Mutations in a nanobody designed against a Bdellovibrio YdhG-like domain

The target is a YdhG-like domain-containing protein from Bdellovibrio bacteriovorus, with the sequence: MSGKNAKVDAFIQSEKKWKEEVQLLRQIALDSGLSEDFKWSLPCYLHEDKNIAIIQNFKNSCALMFFQGSELKDSKKLLKSPGANSQSAKRFEFTSVADITKVKAAIRAYIKEAVKISEAEVKTQKKPAKMPALPAELKQALDKNKKLKAAFGKLTPGRQRLYLMHITSAKQAATRVSRVEKCIPRILQGLGLNDRP

The starting binder is a nanobody (VHH) of 115 residues: QVQLQESGGGLVQAGGSLRLSCAASGSTVSDADPTWYRQAPGKQREWVATMASDGTILYASSVEGRFTLSRDNAKNTVYLQMNSLKPEDTAVYYCNLFGSNGDYWGQGTQVTVSS

Computed backbone of the complex, before any changes:
């Protein structure tokens, strides 16, 4: 129950053909410790803000796709290429809950392997941008308004970072206050700085 | 100051091809997840294709096998090659960049596929 994304709930509710398959794949991903997001109108599963797997439904199958699929060992050849132009992604294609159940252990093992690959890639890359310090002007607004504080805390780290960068880039305190005031309605709606309502 | 300019739309007969371009300024396409969306009249905006930052390319099921997303980093430009076009592909196509610098959209380019 914790970690469920409301947009994924709606995606599942609207699904007519693959509802139970999506629910099972969702549960496997969450039980494996992945974070749930909704990207490109699809359920997407992350480790430390990096894409690991995504669920995509087709007319004749429900698919669980791994972003680093070509790097997985996949000794039993359970993964398929999504098409001629796919470079690294590979996917499971399922036609029933029974199909998923048969390979549940393999799905869990592939998720664990993909997480290790993702962690190795992060170590070989420069560290992601540091979260800016919380500016006094924003801290004051959050301390004064518990609803605002809760809404800001629910934003993804990336959305939080964009607000912090926007506010802290102002040299004058009055400008930082003005920027905080302009951001309040968007934060209360759960939006990032440049999100569309 | 990020700006996106789509081009390459137009009128084409079914079975034909078009190549859409999205030229970016003020941000780099390699630091973002370049994405195409489309919106037909009276319908909700529909995701078409994305290049994730790790180079993975995803396509909507309705266009897989017909559309190809690519990137030219030297020109800071993203392309959508659309082959075997169908009347159902008629829409305004929007380029989107989402990354650490924000979420940016172009103005859109009209694609019309006649039967």
């Amino acid at each position: 129950m914790s970690g469920k994304n409301a947009k994924v709930d709606a995606f599942i509710q609207s699904e007519k053909k693959w509802k139970e398959e999506v629910q099972l794949l969702r549960q496997i991903a969450l039980d494996s410790g992945l974070s749930e997001d909704f990207k490109w109108s699809l359920p997407c599963y992350l480790h430390e803000d990096k894409n690991i797997a995504i669920i995509q439904n087709f007319k004749n199958s429900c698919a669980l796709m791994f972003f680093q699929g070509s790097e997985l060992k996949d000794s039993k050849k359970l993964l398929k290429s999504p098409g001629a132009n796919s470079q690294s992604a590979k996917r499971f294609e399922f036609t029933s809950v029974a199909d998923i159940t048969k390979v549940k252990a393999a799905i869990r093992a592939y998720i664990k392997e993909a997480v290790k690959i993702s962690e190795a890639e992060v170590k070989t890359q420069k560290k992601p941008a540091k979260m800016p310090a919380l500016p006094a002007e924003l801290k004051q607004a959050l301390d004064k308004n518990k609803k605002l504080k809760a809404a800001f805390g629910k934003l993804t780290p990336g959305r939080q970072r964009l607000y912090l960068m926007h506010i802290t880039s102002a040299k004058q305190a009055a400008t930082r206050v003005s920027r905080v005031e302009k951001c309040i309605p968007r934060i209360l709606q759960g939006l990032g700085l440049n999100d569309r309502p | 100051q990020v700006q996106l300019q789509e081009s390459g739309g137009g009128l084409v007969q079914a079975g034909g091809s078009l190549r859409l371009s999205c030229a970016a300024s003020g941000s780099t396409v390699s630091d973002a997840d370049p994405t195409w969306y489309r919106q037909a009249p009276g319908k909700q905006r529909e995701w078409v294709a994305t290049m994730a930052s790790d180079g993975t390319i995803l396509y909507a099921s309705s266009v897989e096998g017909r559309f190809t997303l690519s990137r030219d980093n030297a020109k800071n430009t993203v392309y959508l090659q659309m082959n075997s076009l169908k009347p159902e592909d008629t829409a305004v196509y929007y380029c989107n960049l989402f990354g650490s610098n924000g979420d940016y959209w172009g103005q859109g380019t009209q694609v019309t596929v006649s039967s």

The site on the target includes hydrophobic residues (Trp40, Leu42, Ile54, Phe58, Met65, Phe67), a loop from Pro82 to Ala89, two helical glutamates (Glu71, Glu121) and the tail from Asn194 to Pro197. Numbering is sequential along each chain and follows no antibody scheme. All mutations are in the binder, whose three variable loops are CDR1, CDR2 and CDR3. Structures and changes in binding alike come from computation, not experiment. The starting design, initially the best design so far, has no reliably predicted position on the target.

Trial 1. The mutations D33W in CDR1, L58I and Y59L in CDR2, and G102H in CDR3 replace residues with no assignable contacts. Predicted affinity decreases. The variant cannot be placed reliably either, so contacts offer no explanation.

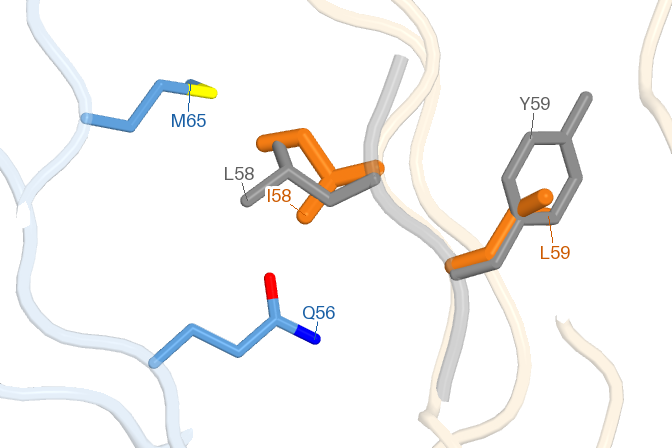
L58I and Y59L near target Gln56 and Met65, with the old binder laid onto the new pose, old side chains in gray, new ones in orange and target residues in blue. Only one of the repeated predictions is pictured each time, with dashes for its possible hydrogen bonds; only those that persist from model to model count as bonds in the text.

Trial 2. L58W exchanges a CDR2 leucine of the starting design, its partners unknown, for a larger aromatic residue. The variant scores below the start. Its placement is also uncertain, so any clash involving the ring remains conjecture.

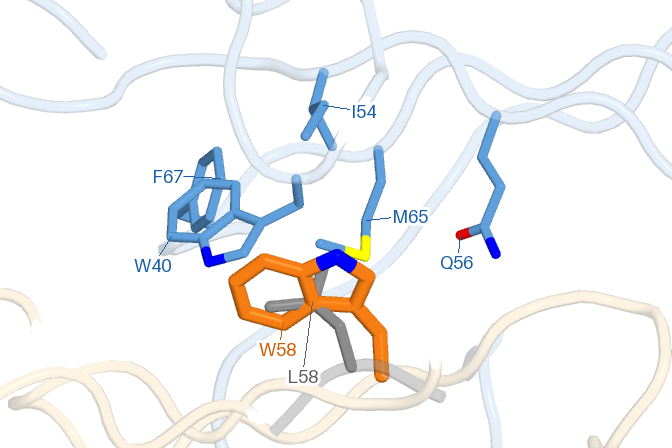
L58W with target Trp40, Ile54, Gln56, Met65 and Phe67.

Trial 3. T35H in CDR1 and T50S in CDR2 enlarge one threonine and trim another, neither with defined contacts. The pair is predicted to be harmful. No dependable binding mode emerges to show why.

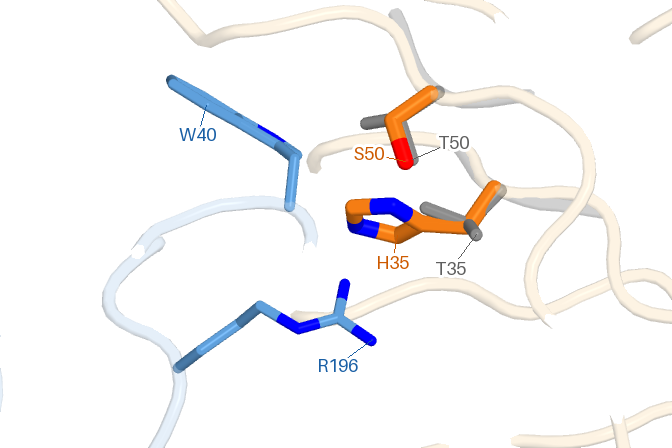
T50S and T35H near target Trp40 and Arg196, with the old binder laid onto the new pose.

Trial 4. T50I removes a hydroxyl from CDR2, and G102H adds a side chain to CDR3, again where the original contacts are unknown. Together they are predicted to diminish binding. The complex remains undefined, and the start is still the best design so far.

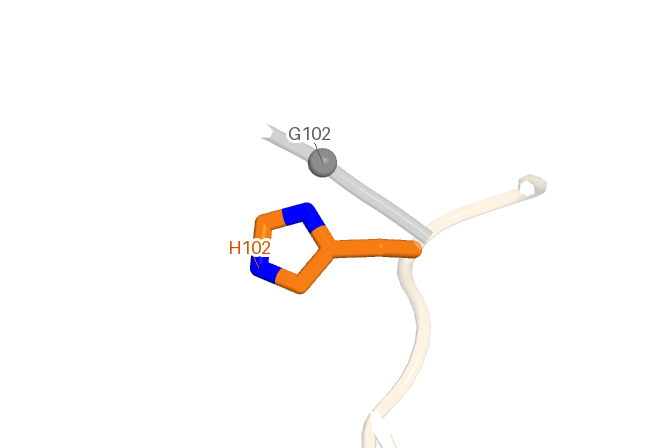
G102H, with the old binder laid onto the new pose and no target residue near enough to draw.

Trial 5. S53N and I57R put an amide and a positive charge into CDR2, replacing residues without established partners. Predicted affinity increases greatly, and both mutations are carried forward. The binder now takes a defined position, in which Arg57 grazes target Asn85 and Gln87 and Asn53 has no persistent contact. These sparse contacts do not explain the gain, and neither mutation can be credited alone.

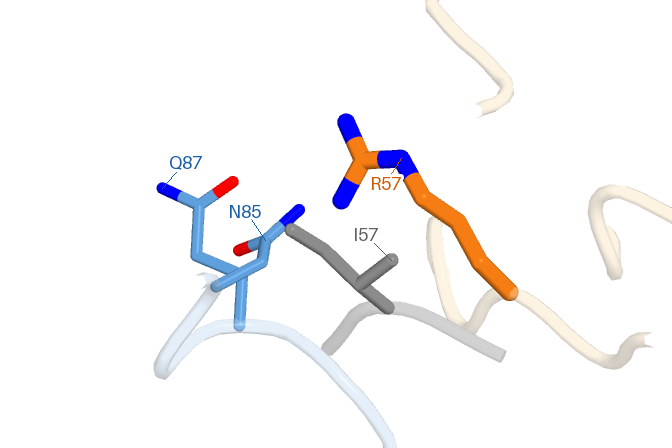
I57R with target Asn85 and Gln87.

Trial 6. G26L changes a CDR1 glycine that has no lasting contact, while A52G removes a CDR2 methyl group resting against target Phe67. The variant scores below the best design so far. Leu26 finds no partner, and Gly52 only brushes Phe67. The binder shifts, so that its Arg57 forms a backbone hydrogen bond with target Ala89 and its Tyr104 meets target Leu162. These additions may fail to offset the lost packing and the flexibility of glycine.

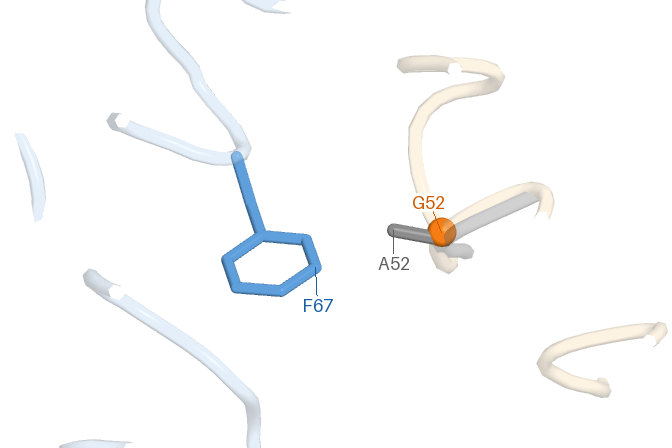
A52G beside target Phe67, with the old binder laid onto the new pose.

Trial 7. D33E, L58I, G99N and N101D are made together. Binder Asp33 lies against target Trp40, and Leu58 sits among target Trp40, Ile54, Met65 and Phe67. In CDR3, Gly99 skims target Asn194 and Asn101 has no regular partner. Predicted affinity decreases sharply. The binder loses its defined position, leaving no contacts from which to identify the responsible mutation.

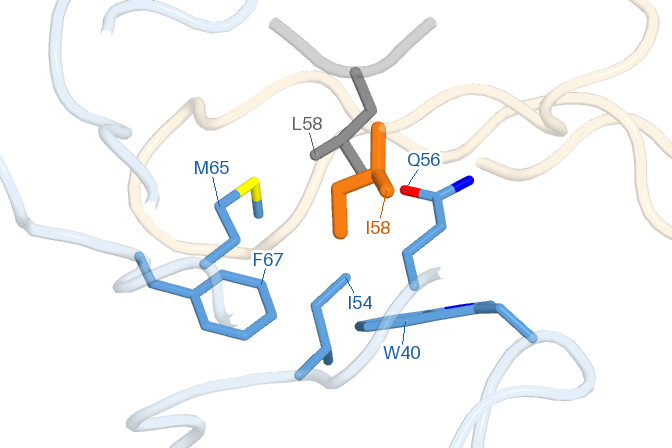
L58I with target Trp40, Ile54, Gln56, Met65 and Phe67.

Trial 8. T50I, A52G and Y59G alter CDR2, and S100Y alters CDR3. Binder Thr50 packs against and hydrogen-bonds to target Trp40, Ala52 contacts target Phe67, and the Tyr59 backbone hydrogen-bonds to target Gln56. Ser100 has no stable contact. The combination is predicted to be very harmful, and the binder can no longer be placed reliably. Two new glycines could loosen CDR2, or the tyrosine could crowd the target, but these effects cannot be separated.

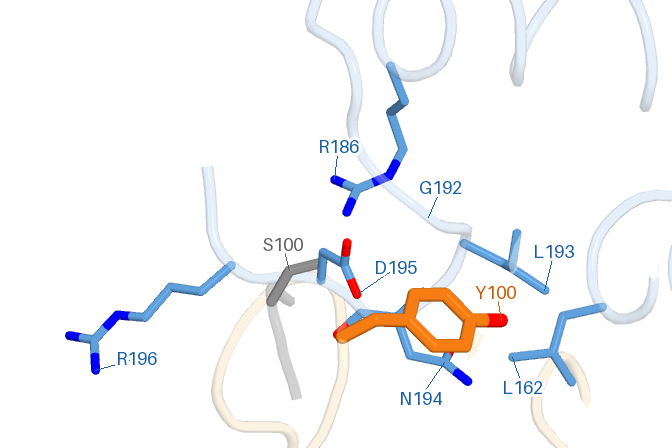
S100Y laid onto the earlier design's pose, near target Leu162, Arg186 and Gly192 through Arg196.

Trial 9. G55R gives a long, positively charged side chain to a CDR2 position with no consistent contact. It is predicted to boost binding and is retained. Arg55 forms salt bridges with target Glu71 and Glu121 and a hydrogen bond to target Ser88. As the binder shifts, Ala52 reaches target Trp40, Asn53 packs against and hydrogen-bonds to target Asn51, and Leu58 leaves target Ile54. Charge pairing is the likely benefit, since arginine has the reach and the hydrogen-bond donors to engage both carboxylates.

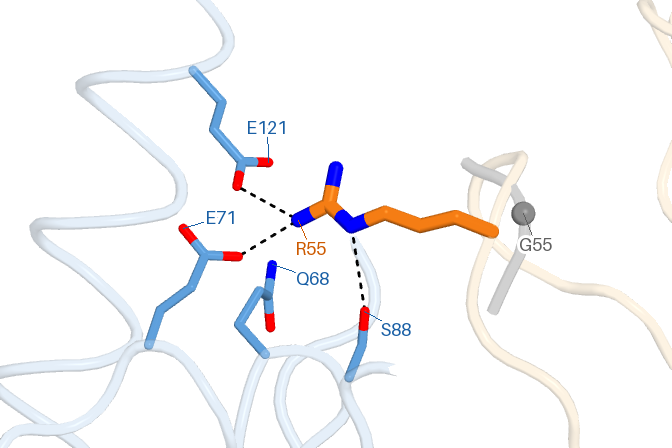
G55R with target Gln68, Glu71, Ser88 and Glu121, the old binder laid onto the new pose.

Trial 10. T28S and V29I in CDR1 accompany N53T and G99N. Of the old residues, only Asn53 engages the target steadily, through Asn51. The variant scores far below the best design so far. Thr53 loses that interaction, Ser28 and Ile29 find no partners, and Asn99 grazes target Leu162. Binder Asp54 and Leu58 gain packing against target Phe67 and Ile54, respectively, but Ala52 leaves target Trp40 and Arg55 loses its bridge to target Glu71. The lost polar interactions may outweigh the added packing.

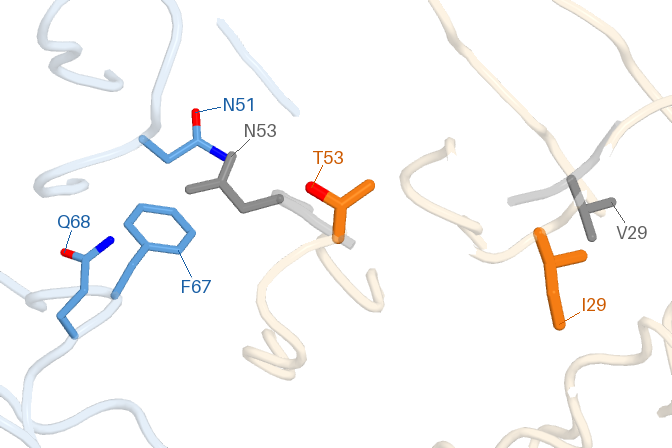
N53T and V29I with target Asn51, Phe67 and Gln68.

Trial 11. The mutations are T50V, N53Y, R55N and Y104Q. Binder Thr50 and Asn53 hydrogen-bond to target Trp40 and Asn51, respectively, and Arg55 engages target Glu71, Glu121 and Ser88. Tyr104 in CDR3 has no persistent contact. This set is predicted to diminish binding greatly. In a shifted complex, Val50 still meets Trp40 but cannot hydrogen-bond through its side chain, Tyr53 brushes target Lys50, and Asn55 and Gln104 lack partners. Binder Thr56 gains a hydrogen bond to Ser88, while Ala52 leaves Trp40. Losing the salt bridges probably contributes, although no mutation is isolated.

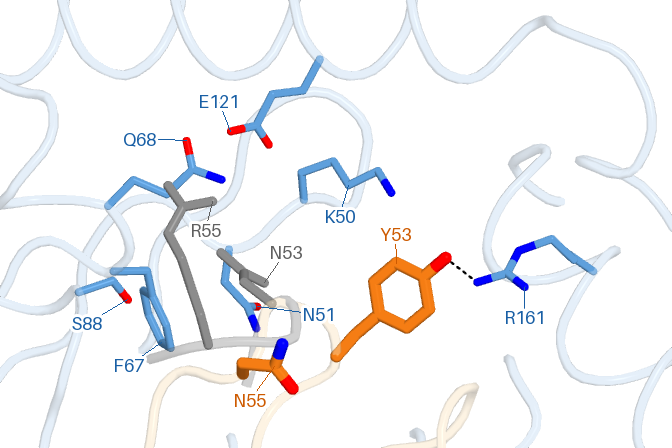
N53Y and R55N with target Lys50, Asn51, Phe67, Ser88 and Glu121.

Trial 12. D33E lengthens an aspartate that lightly touches target Trp40, and R57V replaces an arginine hydrogen-bonded to target Gln87. Predicted affinity decreases steeply. Glu33 packs against Trp40 and hydrogen-bonds to target Asn51, which binder Asn53 releases. Val57 only skims target Met65, Asn85 and Ser86, while binder Leu58 regains target Ile54. In this setting, hydrogen bonding at position 57 seems to be traded for loose contact, though either mutation could be responsible.

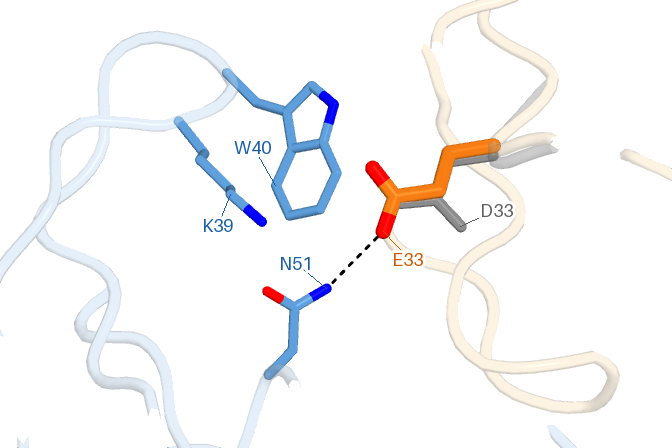
D33E with target Lys39, Trp40 and Asn51, the old binder laid onto the new pose.

Trial 13. N101W places a large ring in CDR3, where the asparagine just reaches target Leu193. The mutation is predicted to be harmful. The binder shifts and Trp101 makes no lasting contact, so the added hydrophobic surface apparently finds nothing on the target to cover.

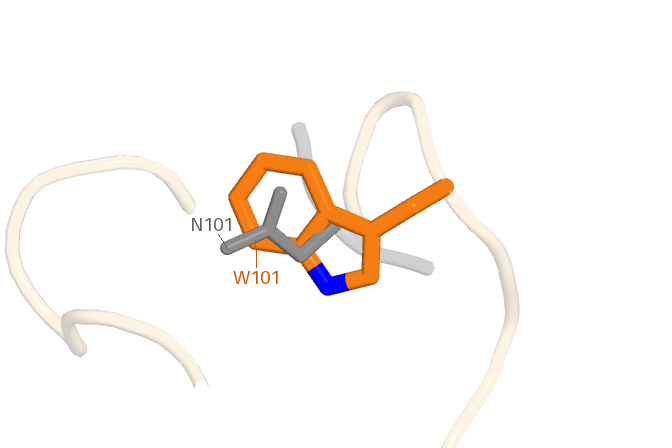
N101W, with the old binder laid onto the new pose and no target residue near enough to draw.

Trial 14. R55G removes the side chain that engages target Glu71, Glu121 and Ser88, and S100I replaces a serine without a regular partner. The variant scores far below the best design so far and has no reliable placement. Losing the salt bridges is a likely cost. However, the design from trial 5 has a defined position and differs from this variant only at residue 100, which suggests that isoleucine is also unfavorable there.

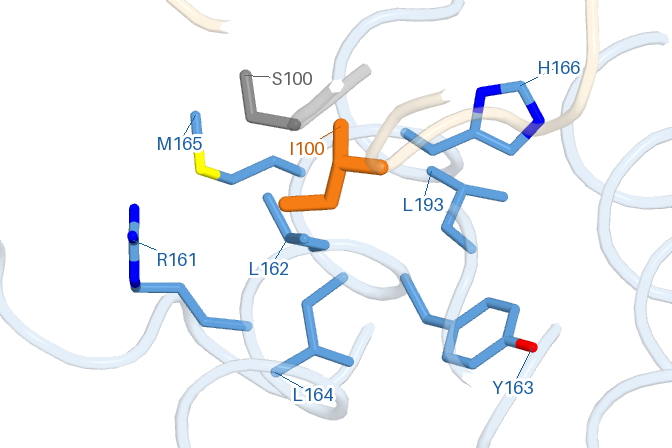
S100I laid onto the earlier design's pose, near target Arg161 through His166 and Leu193.

Trial 15. D33E, T56V, L58I and D103N are applied to the design from trial 9. Binder Asp33 grazes target Trp40, and Thr56 lies against target Phe67 and hydrogen-bonds to its backbone. Leu58 contacts target Trp40, Met65 and Phe67, while Asp103 in CDR3 has no stable partner. Predicted affinity increases, and all four mutations are kept. In a shifted complex, Glu33 forms a salt bridge with target Lys39 and takes over from binder Asn53 in hydrogen-bonding to target Asn51. Val56 packs against target Phe67 and Ala89, Ile58 against target Trp40, Ile54 and Met65, and Arg55 against target Ser88. Asn103 brushes target Asn194 and Asp195. The new salt bridge, a closer hydrophobic fit and removal of a negative charge near Asp195 may each help. D33E and L58I also occur in rejected variants, so those outcomes did not rule them out.

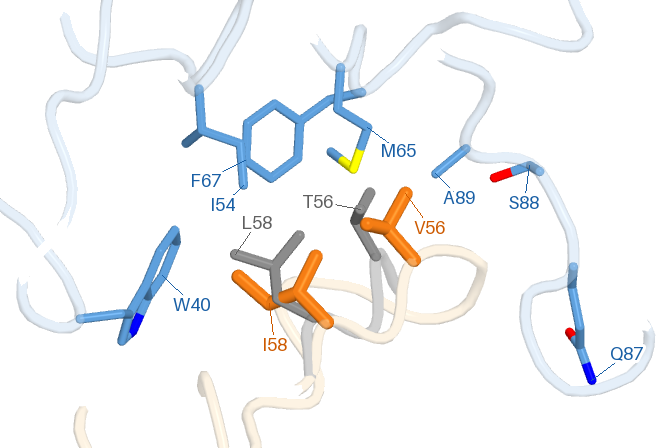
T56V and L58I with target Trp40, Ile54, Met65, Phe67 and Ala89.

Trial 16. V56I adds one carbon to the binder valine lying against target Phe67 and Ala89. It is predicted to diminish binding, and valine stays. Ile56 keeps both partners and also meets target Ser88, so lost contacts are not the explanation. The space may be too tight for the larger side chain.

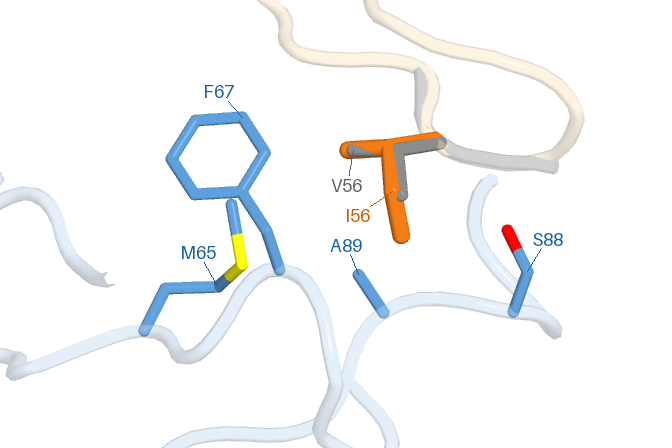
V56I with target Met65, Phe67, Ser88 and Ala89.

Trial 17. R57V substitutes a short, branched side chain for the arginine that now rests against target Gln87. The mutation is predicted to be helpful and is kept. Val57 packs against target Asn85 and Ser86, and its backbone hydrogen-bonds to Ser86. Binder Tyr37, Ile58 and Tyr59 gain contacts with target Pro197, Phe67 and Gly83, respectively, while Thr50 loses its hydrogen bond to target Trp40 and Ala52 leaves Phe67. Valine may let CDR2 settle closer to the target loop. This variant differs from that of trial 12 only by T56V, L58I and D103N, so the fit of valine appears to depend on one or more of them.

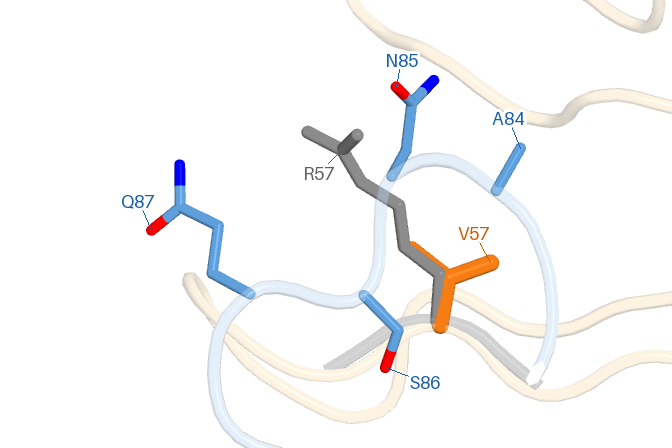
R57V with target Ala84, Asn85, Ser86 and Gln87.

The best design overall is that of trial 17, which scores far above the start and has a confidently predicted interface. It carries D33E, S53N, G55R, T56V, I57V, L58I and D103N: QVQLQESGGGLVQAGGSLRLSCAASGSTVSDAEPTWYRQAPGKQREWVATMANDRVVIYASSVEGRFTLSRDNAKNTVYLQMNSLKPEDTAVYYCNLFGSNGNYWGQGTQVTVSS

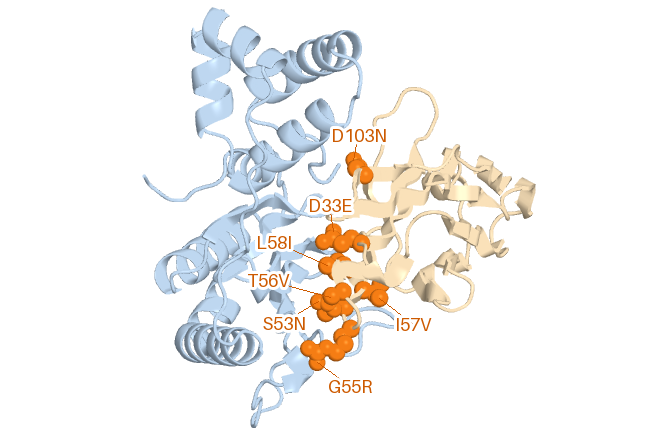
The whole final complex, with the target in pale blue, the binder in pale orange and side chains that differ from the start as orange spheres.

The predictions favor an interface centered on binder CDR2. The clearest preference is for arginine at position 55, pairing with target Glu71 and Glu121. Compact hydrophobic residues follow: Val56 against target Phe67 and Ala89, Val57 against target Asn85 and Ser86, and Ile58 among target Trp40, Ile54, Met65 and Phe67. The small binder residues Thr50 and Ala52 also cover Trp40. Backbone hydrogen bonds tie binder positions 55 and 57 to the target loop and Tyr59 to target Gln56, while the tyrosine lies against target Gly83 and Ala84.

Around this center, binder Glu33 finds a positive partner, now target Arg196 rather than Lys39, and Phe98 and Asn103 meet the target's tail. The framework contributes through residues that no trial varies: Trp47 against target Trp40 and Leu42, Tyr37 and Trp105 against target Pro197, Ser61 hydrogen-bonded to target Gln56, and Glu64 paired with target Arg91.

Among single mutations, the predictions disfavor isoleucine at binder position 56 and tryptophan at 58 or 101. Combined mutations argue, less specifically, against removing Arg55, replacing Thr50 or Tyr59, and placing glycine at 52 or a bulky residue at 100. Overall, they favor a long positive side chain directed at the target's glutamates, beside modestly sized hydrophobic residues that let CDR2 lie close to the surface.